# Fitting a helical minibinder to a MarR family regulator

The target is a DNA-binding MarR family transcriptional regulator from Actinomycetes: MSEPPPEPPATGAGGTPDPLAVAMRELLTLTALARTVMARRLGMSVHDLEAVEHVMLSPEPVGPADLSRLLGVSTAAATQSVHRLQAAGHMEREPHPVDGRRKVLRVTSSGADHVVAELRPLLRLTAAAADGLDERDRRAVARYLGGINDAYRTFLGDGPAEPPT

The starting design is a 91-residue minibinder: DDDDDDDDEGLTPSERRRRRLRREIDALAQLLKTLEAQMMAYAARRIKRAVAEGDPEKAERLRRRAKRRVREFKRRFGKQIREAERELAAV

The two are predicted to dock like this:
């Protein structure tokens, strides 16, 4: 049995930049900026916006201590984030469904609607980006992005497992 | 027949607004599907972990909670889609 052939080197190694790597780098930069802009329009910090997303999407009840792990910040910082989000009407505390001494977080319907409304313009603009791609090109892009997602999951220590804290 | 082209068809302002709103509705529907898939993937990984840890009660709680949260999210997101559909109908 022979070894599989080595993977070809990524375009742009050694000299000229790989156009895919350049585009991905710029996308990540623009995504970070867009997140900052959206958070500002929502009256939130970027960490506050991330907290809302974690609470909305998590399959498990999320408490303030869980947010500290999920955001990678101190427990004091996570608590302040919750206080800001509560004051803004985007989040509430409620008793944990199993251990009533613990508090868990819930995004209010107003908070969720507000976030979605700020996303709509970006969704419209990005949806148009695929208009010129045929089915074959769409599959190739999806394959590449899937590979990038897997690389990020591996870097974060979970492969296709749970998203990071 | 192929209405994906932008300004090449000589659309009126009303027709351009209709096309834009239709694209927005499609984008919202696709985002809903994407977020639903993300929520279910998170849940599936956590459920597998709970089973591997020998905690079937936790696995079942995660399954029920994931299904409930997805239904609630779809209901809420459906309001956004219906609002966009009403805007389209008014054009």
């Amino acid at each position: 049995m022979s070894e599989p052939p080595p993977e070809p080197p990524a375009t742009g190694a050694g000299g000229t930049p790989d156009p895919l790597a350049v585009a991905m780098r710029e996308l990540l930069t623009l995504t970070a900026l867009a997140r900052t802009v959206m958070a500002r329009r929502l009256g939130m910090s970027v960490h506050d916006l991330e907290a809302v997303e974690h609470v909305m999407l998590s399959p498990e009840p999320v408490g303030p201590a869980d947010l500290s792990r999920l955001l990678g910040v101190s427990t004091a910082a996570a608590t302040q984030s919750v206080h800001r989000l509560q004051a803004a009407g985007h989040m509430e505390r409620e008793p944990h469904p199993v251990d009533g001494r613990r508090k868990v977080l819930r995004v209010t319907s107003s908070g969720a609607d507000h976030v979605v409304a700020e996303l709509r313009p970006l969704l419209r603009l990005t949806a148009a980006a695929a208009d010129g791609l045929d089915e074959r090109d769409r599959r190739a892009v999806a394959r590449y992005l899937g590979g990038i997602n897997d690389a990020y999951r591996t870097f974060l220590g979970d492969g296709p497992a749970e998203p990071p804290t | 027949d192929d209405d994906d082209d932008d300004d090449d068809e000589g659309l009126t302002p009303s027709e351009r607004r209709r096309r834009r709103l239709r694209r927005e509705i499609d984008a919202l529907a696709q985002l809903l599907k994407t977020l639903e898939a993300q929520m279910m993937a998170y849940a599936a990984r956590r459920i597998k972990r709970a089973v591997a840890e020998g905690d079937p009660e936790k696995a079942e709680r995660l399954r029920r909670r994931a299904k409930r949260r997805v239904r609630e999210f779809k209901r809420r997101f459906g309001k956004q889609i219906r609002e966009a559909e009403r805007e389209l109908a008014a054009v």

The site includes target residues Val55 to Pro61, which run from a helix into a loop, the nearby Glu94, Pro97, Val98 and Arg106, and a largely helical stretch from Ser109 to Asp131. The starting design has no reliable placement against it. All structures and outcomes here are computed, and none has been checked by experiment.

Each candidate adds mutations to the running best. Mutated residues belong to the two-helix binder, and their contact partners belong to the target.

## 1. Arg49Asn and Arg69Leu

Arg49 lies in helix 1 and Arg69 in helix 2, neither with a defined partner. The candidate performs about the same in silico and is not kept. The binder still finds no settled position, so contacts explain nothing here.

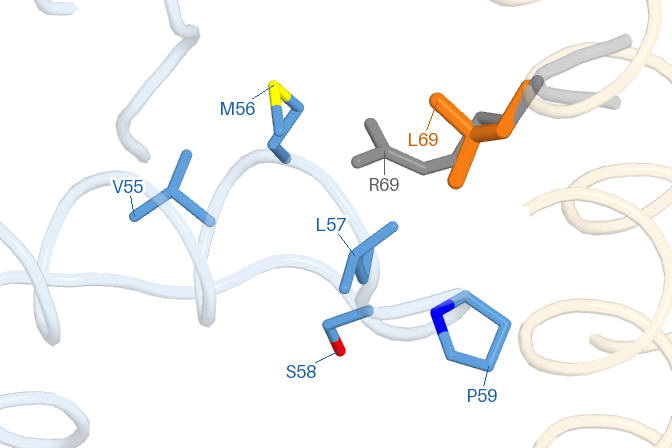
Arg69Leu is shown near target Val55 to Pro59, with the old side chain gray, the new one orange and target residues blue. The close-ups each come from a single predicted structure, whose polar contacts are dashed; some don't hold up in repeat predictions, and the text doesn't count them.

## 2. Ala27Leu and Phe77Val

These mutations enlarge a nonpolar side chain in helix 1 and shrink one in helix 2, where neither original has assignable contacts. Predicted binding is essentially unchanged. Placement remains uncertain, and the starting design stays.

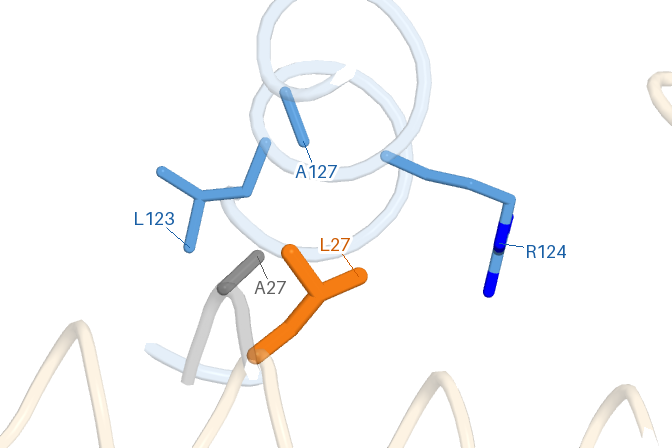
Ala27Leu is shown near target Leu123, Arg124 and Ala127.

## 3. Arg45Asp, Arg46Ala, Arg65Glu and Arg69Glu

Two arginines in each helix, all without defined partners, become acidic or neutral. The candidate is a poorer predicted binder and is dropped. Its charge changes considerably, but without a dependable model of the complex the cause is unclear.

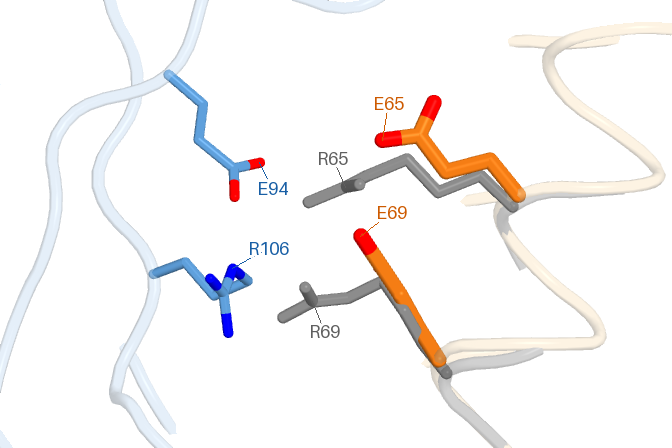
Arg69Glu and Arg65Glu appear with target Glu94 and Arg106, the old binder overlaid on the new pose.

## 4. Arg65Tyr

Arg65, in helix 2, has no established contacts. With tyrosine there, the modelled interaction gets stronger, and this candidate becomes the running best.

The binder now has a defined position. Tyr65 rests against target Pro59, Glu60, Pro61 and Pro97 and hydrogen-bonds to Glu94. Aromatic rings fit well against prolines, so the tyrosine probably anchors the binder at these loops while its hydroxyl finds a polar partner.

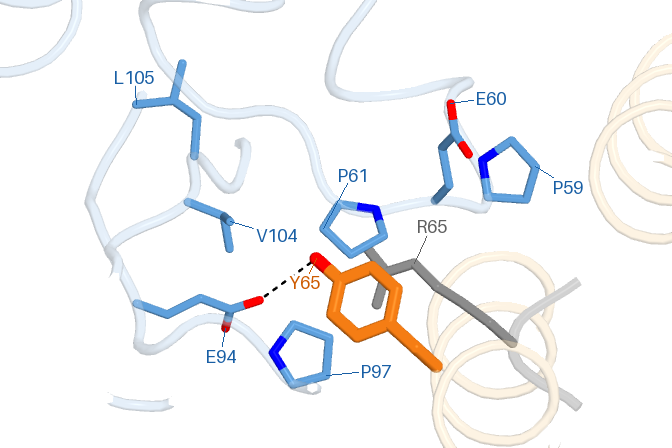
Arg65Tyr is shown among target Pro59, Glu60, Pro61, Glu94 and Pro97.

## 5. Gln38Arg and Arg76Tyr

Gln38, in helix 1, makes no lasting contact. Arg76, in helix 2, hydrogen-bonds to target Ser109 and the Val107 backbone but lies near the like-charged Arg106. The candidate is a far better predicted binder, and both mutations carry forward.

Arg38 leans on target Pro59, and Tyr76 covers Met56 and Ala112. Binder Arg23, Ala27 and Leu62 gain contacts, while Met39, Tyr42 and Ala43 give some up. Replacing charge repulsion with nonpolar contact plausibly helps, though neither mutation is tested alone.

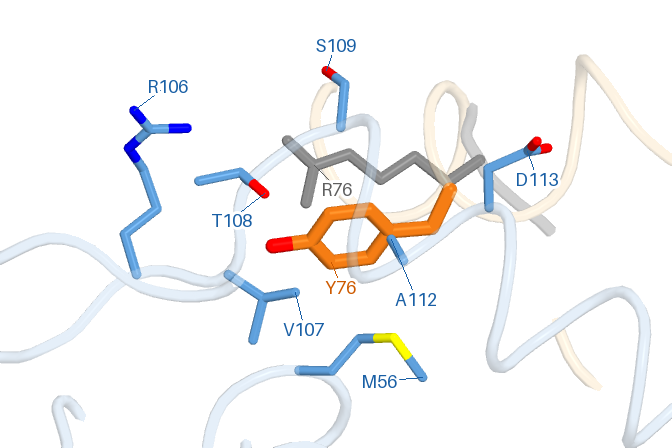
Arg76Tyr is shown with target Met56, Arg106, Val107, Ser109 and Ala112.

## 6. Arg61Glu

Arg61, in helix 2, hydrogen-bonds to the backbone of target Val98. The glutamate variant underperforms in silico and is discarded.

Glu61 touches Val98 without that bond, and binder Lys58 and Leu62 lose the valine. Contacts also rearrange around target Pro59. A carboxylate may be a poor neighbour for this nonpolar side chain and its backbone carbonyl.

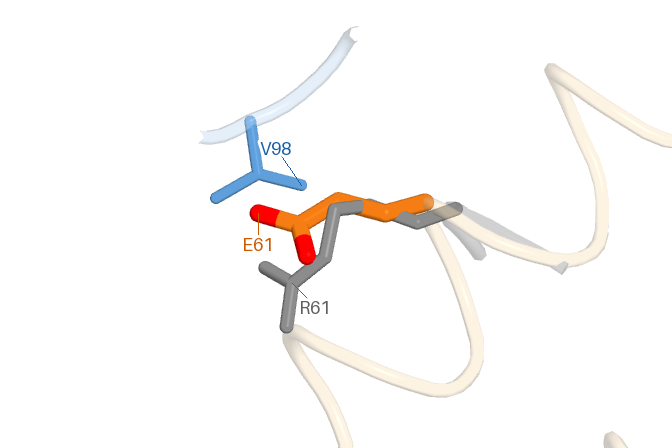
Arg61Glu appears beside target Val98, the old binder overlaid on the new pose.

## 7. Arg23Tyr, Leu28Phe, Arg38Met and Arg61Glu

Arg23 touches target Arg124 and Ala128 and forms a salt bridge with Asp131. Leu28 meets Arg120, Arg38 meets Pro59, and Arg61 bonds to the Val98 backbone. The modelled interaction gets much weaker, so the running best stands.

The binder shifts. Tyr23 hydrogen-bonds to Asp131 and the Ala128 backbone, Phe28 moves to Val116, Met38 disengages, and Glu61 touches Val98. Binder Glu24 loses its salt bridge to target Arg120, which may add to the cost already seen for Glu61.

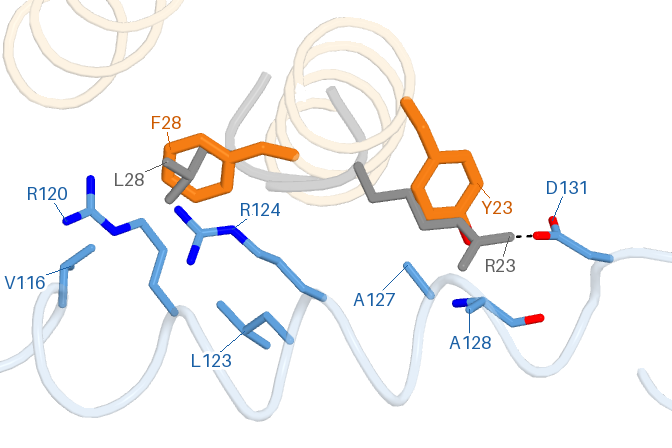
Arg23Tyr and Leu28Phe are shown with target Val116, Arg120, Arg124, Ala128 and Asp131.

## 8. Arg38Pro, Glu72Asp, Tyr76Trp and Glu87Asp

Arg38 contacts target Pro59. In helix 2, Glu72 lies against Arg106, Tyr76 covers Met56 and Ala112, and Glu87 grazes Arg120. This candidate is a poorer predicted binder and is set aside.

Asp72 gains a salt bridge to Arg106, Trp76 and Asp87 keep their partners, and Pro38 only brushes Pro59. Binder Tyr65 and Arg69 lose hydrogen bonds to the target backbone. Proline disrupts helices, making it a plausible but unproven culprit.

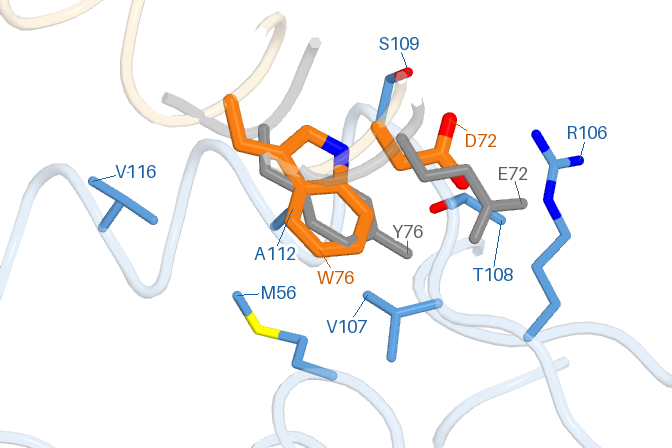
Tyr76Trp and Glu72Asp are shown near target Met56, Arg106 and Ala112.

## 9. Met40Arg

Met40, in helix 1, has no consistent partner. The modelled interaction is about as strong as before, and the mutation is not retained. Arg40 also stays clear of the target, which likely explains the indifference.

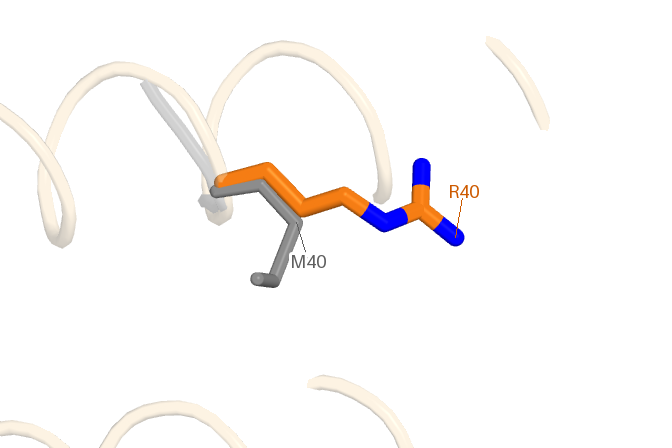
Met40Arg is shown with no target residue close enough to draw.

## 10. Tyr42Arg and Tyr65Glu

Tyr42, in helix 1, lies against target Pro59 and Glu60. Tyr65 contacts Pro61 and Pro97 and hydrogen-bonds to the Pro59 backbone. The candidate underperforms in silico and is dropped.

The binder moves. Arg42 still reaches Pro59 and bonds to the Leu57 backbone, but Glu65 retains only Pro61. Flexible, charged side chains probably cover these prolines less well than rings do.

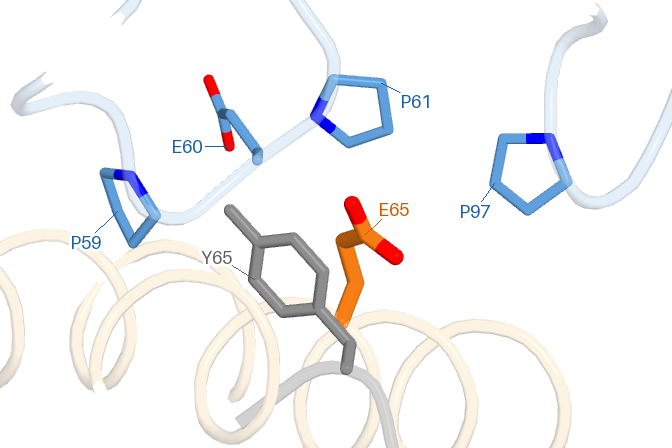
Tyr65Glu is shown with target Pro59, Glu60, Pro61 and Pro97.

## 11. Glu24Met, Leu28Phe, Phe77Ser and Ala84Leu

Glu24, in helix 1, forms salt bridges with target Arg120 and Arg124. Leu28 touches Arg120, Ala84 grazes it, and Phe77 rests on Leu57 and Val116. The result is a far poorer predicted binder, which is not kept.

In a shifted complex, Met24 lies against Leu123, Arg124 and Ala127, while the other new residues lack stable partners. Losing charge pairing and an aromatic contact together probably unsettles both helices.

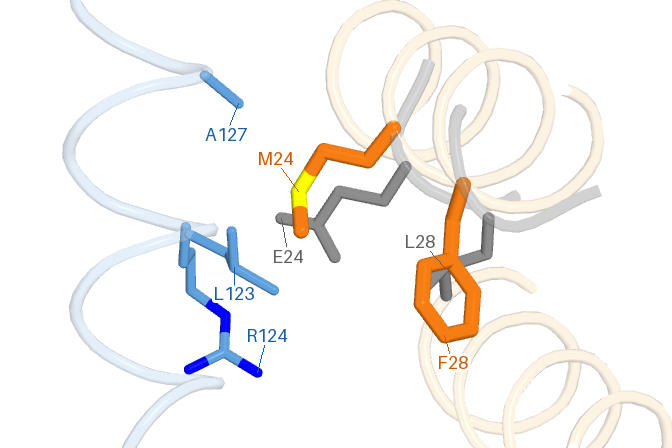
Glu24Met and Leu28Phe appear with target Leu123, Arg124 and Ala127, the old binder overlaid on the new pose.

## 12. Arg20Phe, Leu35Ala, Arg38Glu and Arg61Trp

In helix 1, Arg20 touches target Arg124 despite their like charges, Leu35 meets Leu57, and Arg38 meets Pro59. Arg61 bonds to the Val98 backbone. The modelled interaction gets weaker, leaving the running best in place.

Phe20 keeps Arg124, Ala35 loses Leu57, and Glu38 scarcely reaches Pro59. Trp61 contacts Pro61 and Pro97, while binder Tyr65 loses Pro97 and Leu62 loses Val98. The large ring may crowd its neighbours, and alanine seems too short at 35.

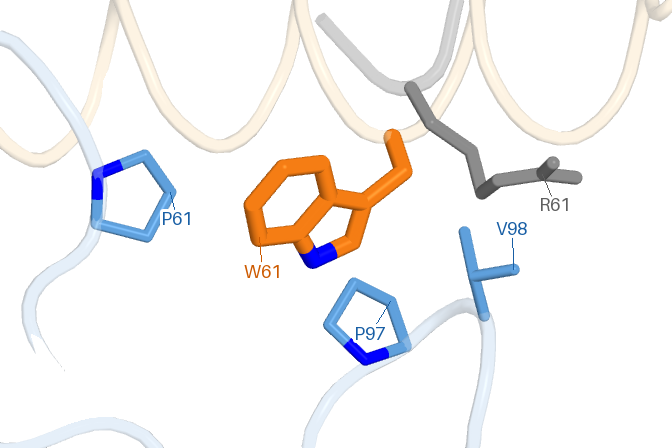
Arg61Trp is shown with target Pro61, Pro97 and Val98.

## 13. Leu21Asp, Leu28Asn, Tyr42His and Glu87Lys

Leu28 contacts target Arg120, which Leu21 and Glu87 only skim, and Tyr42 lies against Pro59 and Glu60. The candidate underperforms by a wide margin in silico and is discarded.

His42 keeps both partners and adds a hydrogen bond to Glu60. The other new residues make no lasting contact, and binder Arg20 and Arg23 lose target Arg124. The damage may therefore centre on the target helix, where nonpolar contact disappears and lysine is a poor match for Arg120.

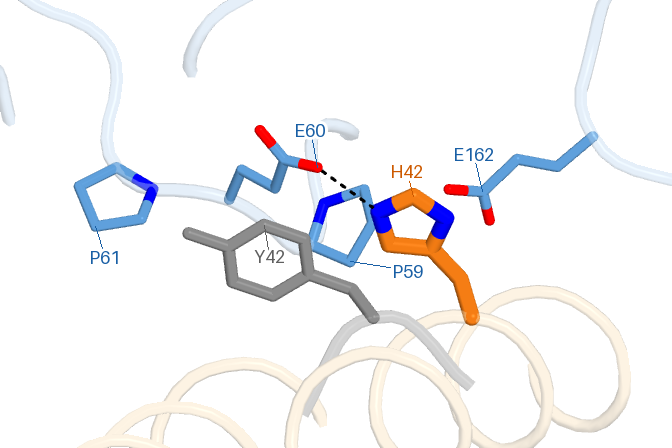
Tyr42His is shown near target Pro59, Glu60 and Pro61.

## 14. Arg20Gln and Arg38Tyr

Arg20 sits against target Arg124, and Arg38 against Pro59. Here the modelled interaction gets much weaker, and neither mutation is kept.

Gln20 still touches Arg124, but Tyr38 finds no regular partner. The binder shifts, and its Tyr65 and Arg69 lose bonds to the target backbone. Removing a like-charge pair evidently does not guarantee a gain.

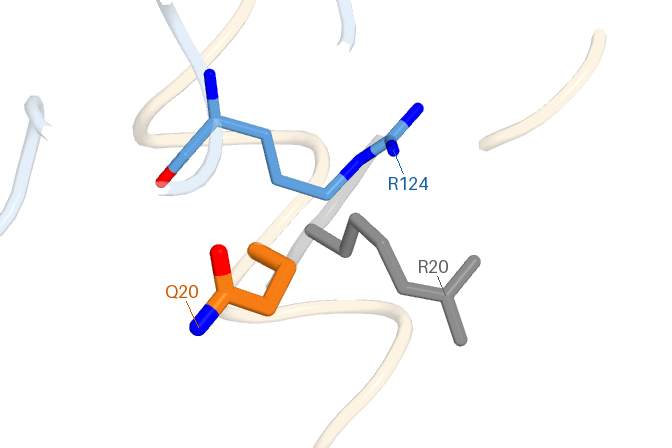
Arg20Gln is shown beside target Arg124.

## 15. Arg61Tyr and Phe77Trp

Arg61 bonds to the backbone of target Val98, while Phe77 spans Leu57 and Val116. The candidate is a much poorer predicted binder and is dropped.

Tyr61 contacts Pro97 and Val98. Trp77 keeps Val116 but trades Leu57 for Leu119, and binder Arg23, Leu28 and Arg38 all lose contacts. Extra bulk in helix 2 may be pushing helix 1 away from the target.

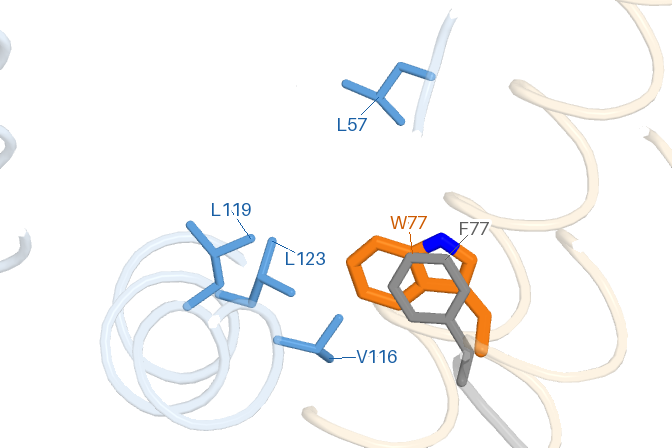
Phe77Trp is shown with target Leu57, Val116, Leu119 and Leu123.

## 16. Glu24Asp, Leu31Phe, Arg61Leu and Tyr76Met

Glu24 pairs with target Arg120 and Arg124, and Leu31, also in helix 1, just reaches Leu123. Arg61 bonds to the Val98 backbone, and Tyr76 covers Met56 and Ala112. The candidate outperforms in silico and becomes the running best.

Asp24 preserves the salt bridges, and Met76 keeps the tyrosine's partners. Phe31 spans Leu57 and Leu123, while Leu61 gives Val98 a nonpolar neighbour, so the hydrogen bond at 61 is dispensable here. Better hydrophobic fit may outweigh contacts lost by binder Arg69 and Gln80, though no single mutation can be credited.

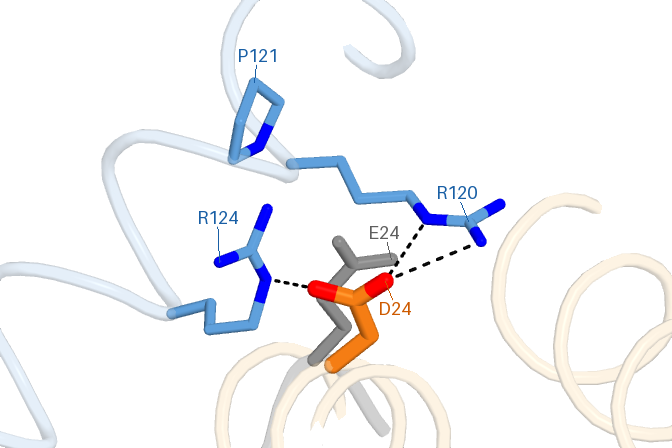
Glu24Asp is shown with target Arg120, Pro121 and Arg124.

## 17. Arg20His and Arg38His

Arg20 still contacts target Arg124, and Arg38 contacts Pro59. With histidine at both positions, the modelled interaction gets far weaker, and the running best is retained.

His20 hardly reaches Arg124, and His38 disengages. Binder Asp24 loses close contact with target Arg120, and Phe31 loses Leu57. Arginine's reach may matter, but position 20 never changes without 38, so their effects cannot be separated.

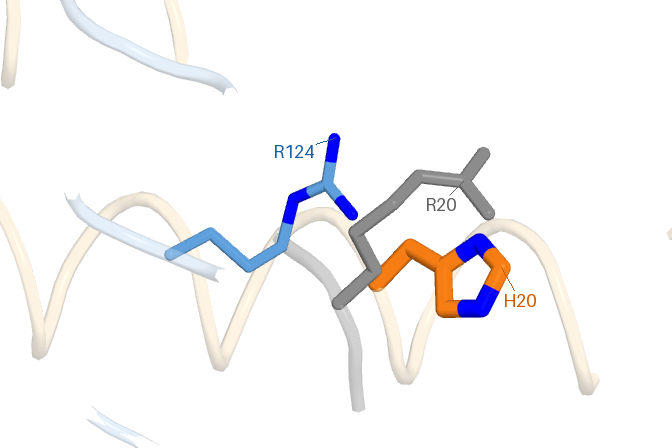
Arg20His is shown beside target Arg124.

## What this target wants from a binder

Candidate 16 is the overall best, a far better predicted binder than the start, with a confidently modelled interface. It carries Glu24Asp, Leu31Phe, Gln38Arg, Arg61Leu, Arg65Tyr and Arg76Met.

Its sequence is: DDDDDDDDEGLTPSERRRRRLRRDIDALAQFLKTLEARMMAYAARRIKRAVAEGDPEKAELLRRYAKRRVREFKRMFGKQIREAERELAAV

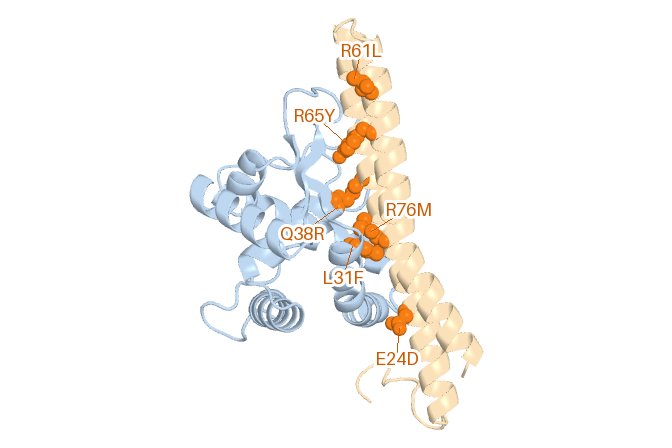
The final complex shows the target in pale blue, the binder in pale orange and side chains that differ from the start as orange spheres.

At the target's proline-rich loops, the predictions favor aromatic rings. Binder Tyr65, the only mutation shown to help on its own, covers target Pro59, Pro61 and Pro97. Binder Tyr42 and Arg38 also meet Pro59, and leucines at 61 and 62 meet Val98.

In the centre, they favor nonpolar side chains. Binder Phe31, Leu35, Phe73 and Phe77 surround target Leu57, with Phe31 also reaching Leu123 and Phe77 reaching Val116. Methionine or tyrosine at 76 covers target Met56 and Ala112.

Along the charged target helix, they favor an acid at binder position 24 for Arg120 and Arg124, with Leu28 against Arg120. Binder Arg23, Lys79 and Glu87 pair with target Asp131, Asp113 and Arg120, respectively.

The predictions disfavor glutamate at 61. On evidence from combined mutations only, they also disfavor large rings at 61, tryptophan or serine at 77, acids at 65, and replacing Arg20, Leu28 or Arg38.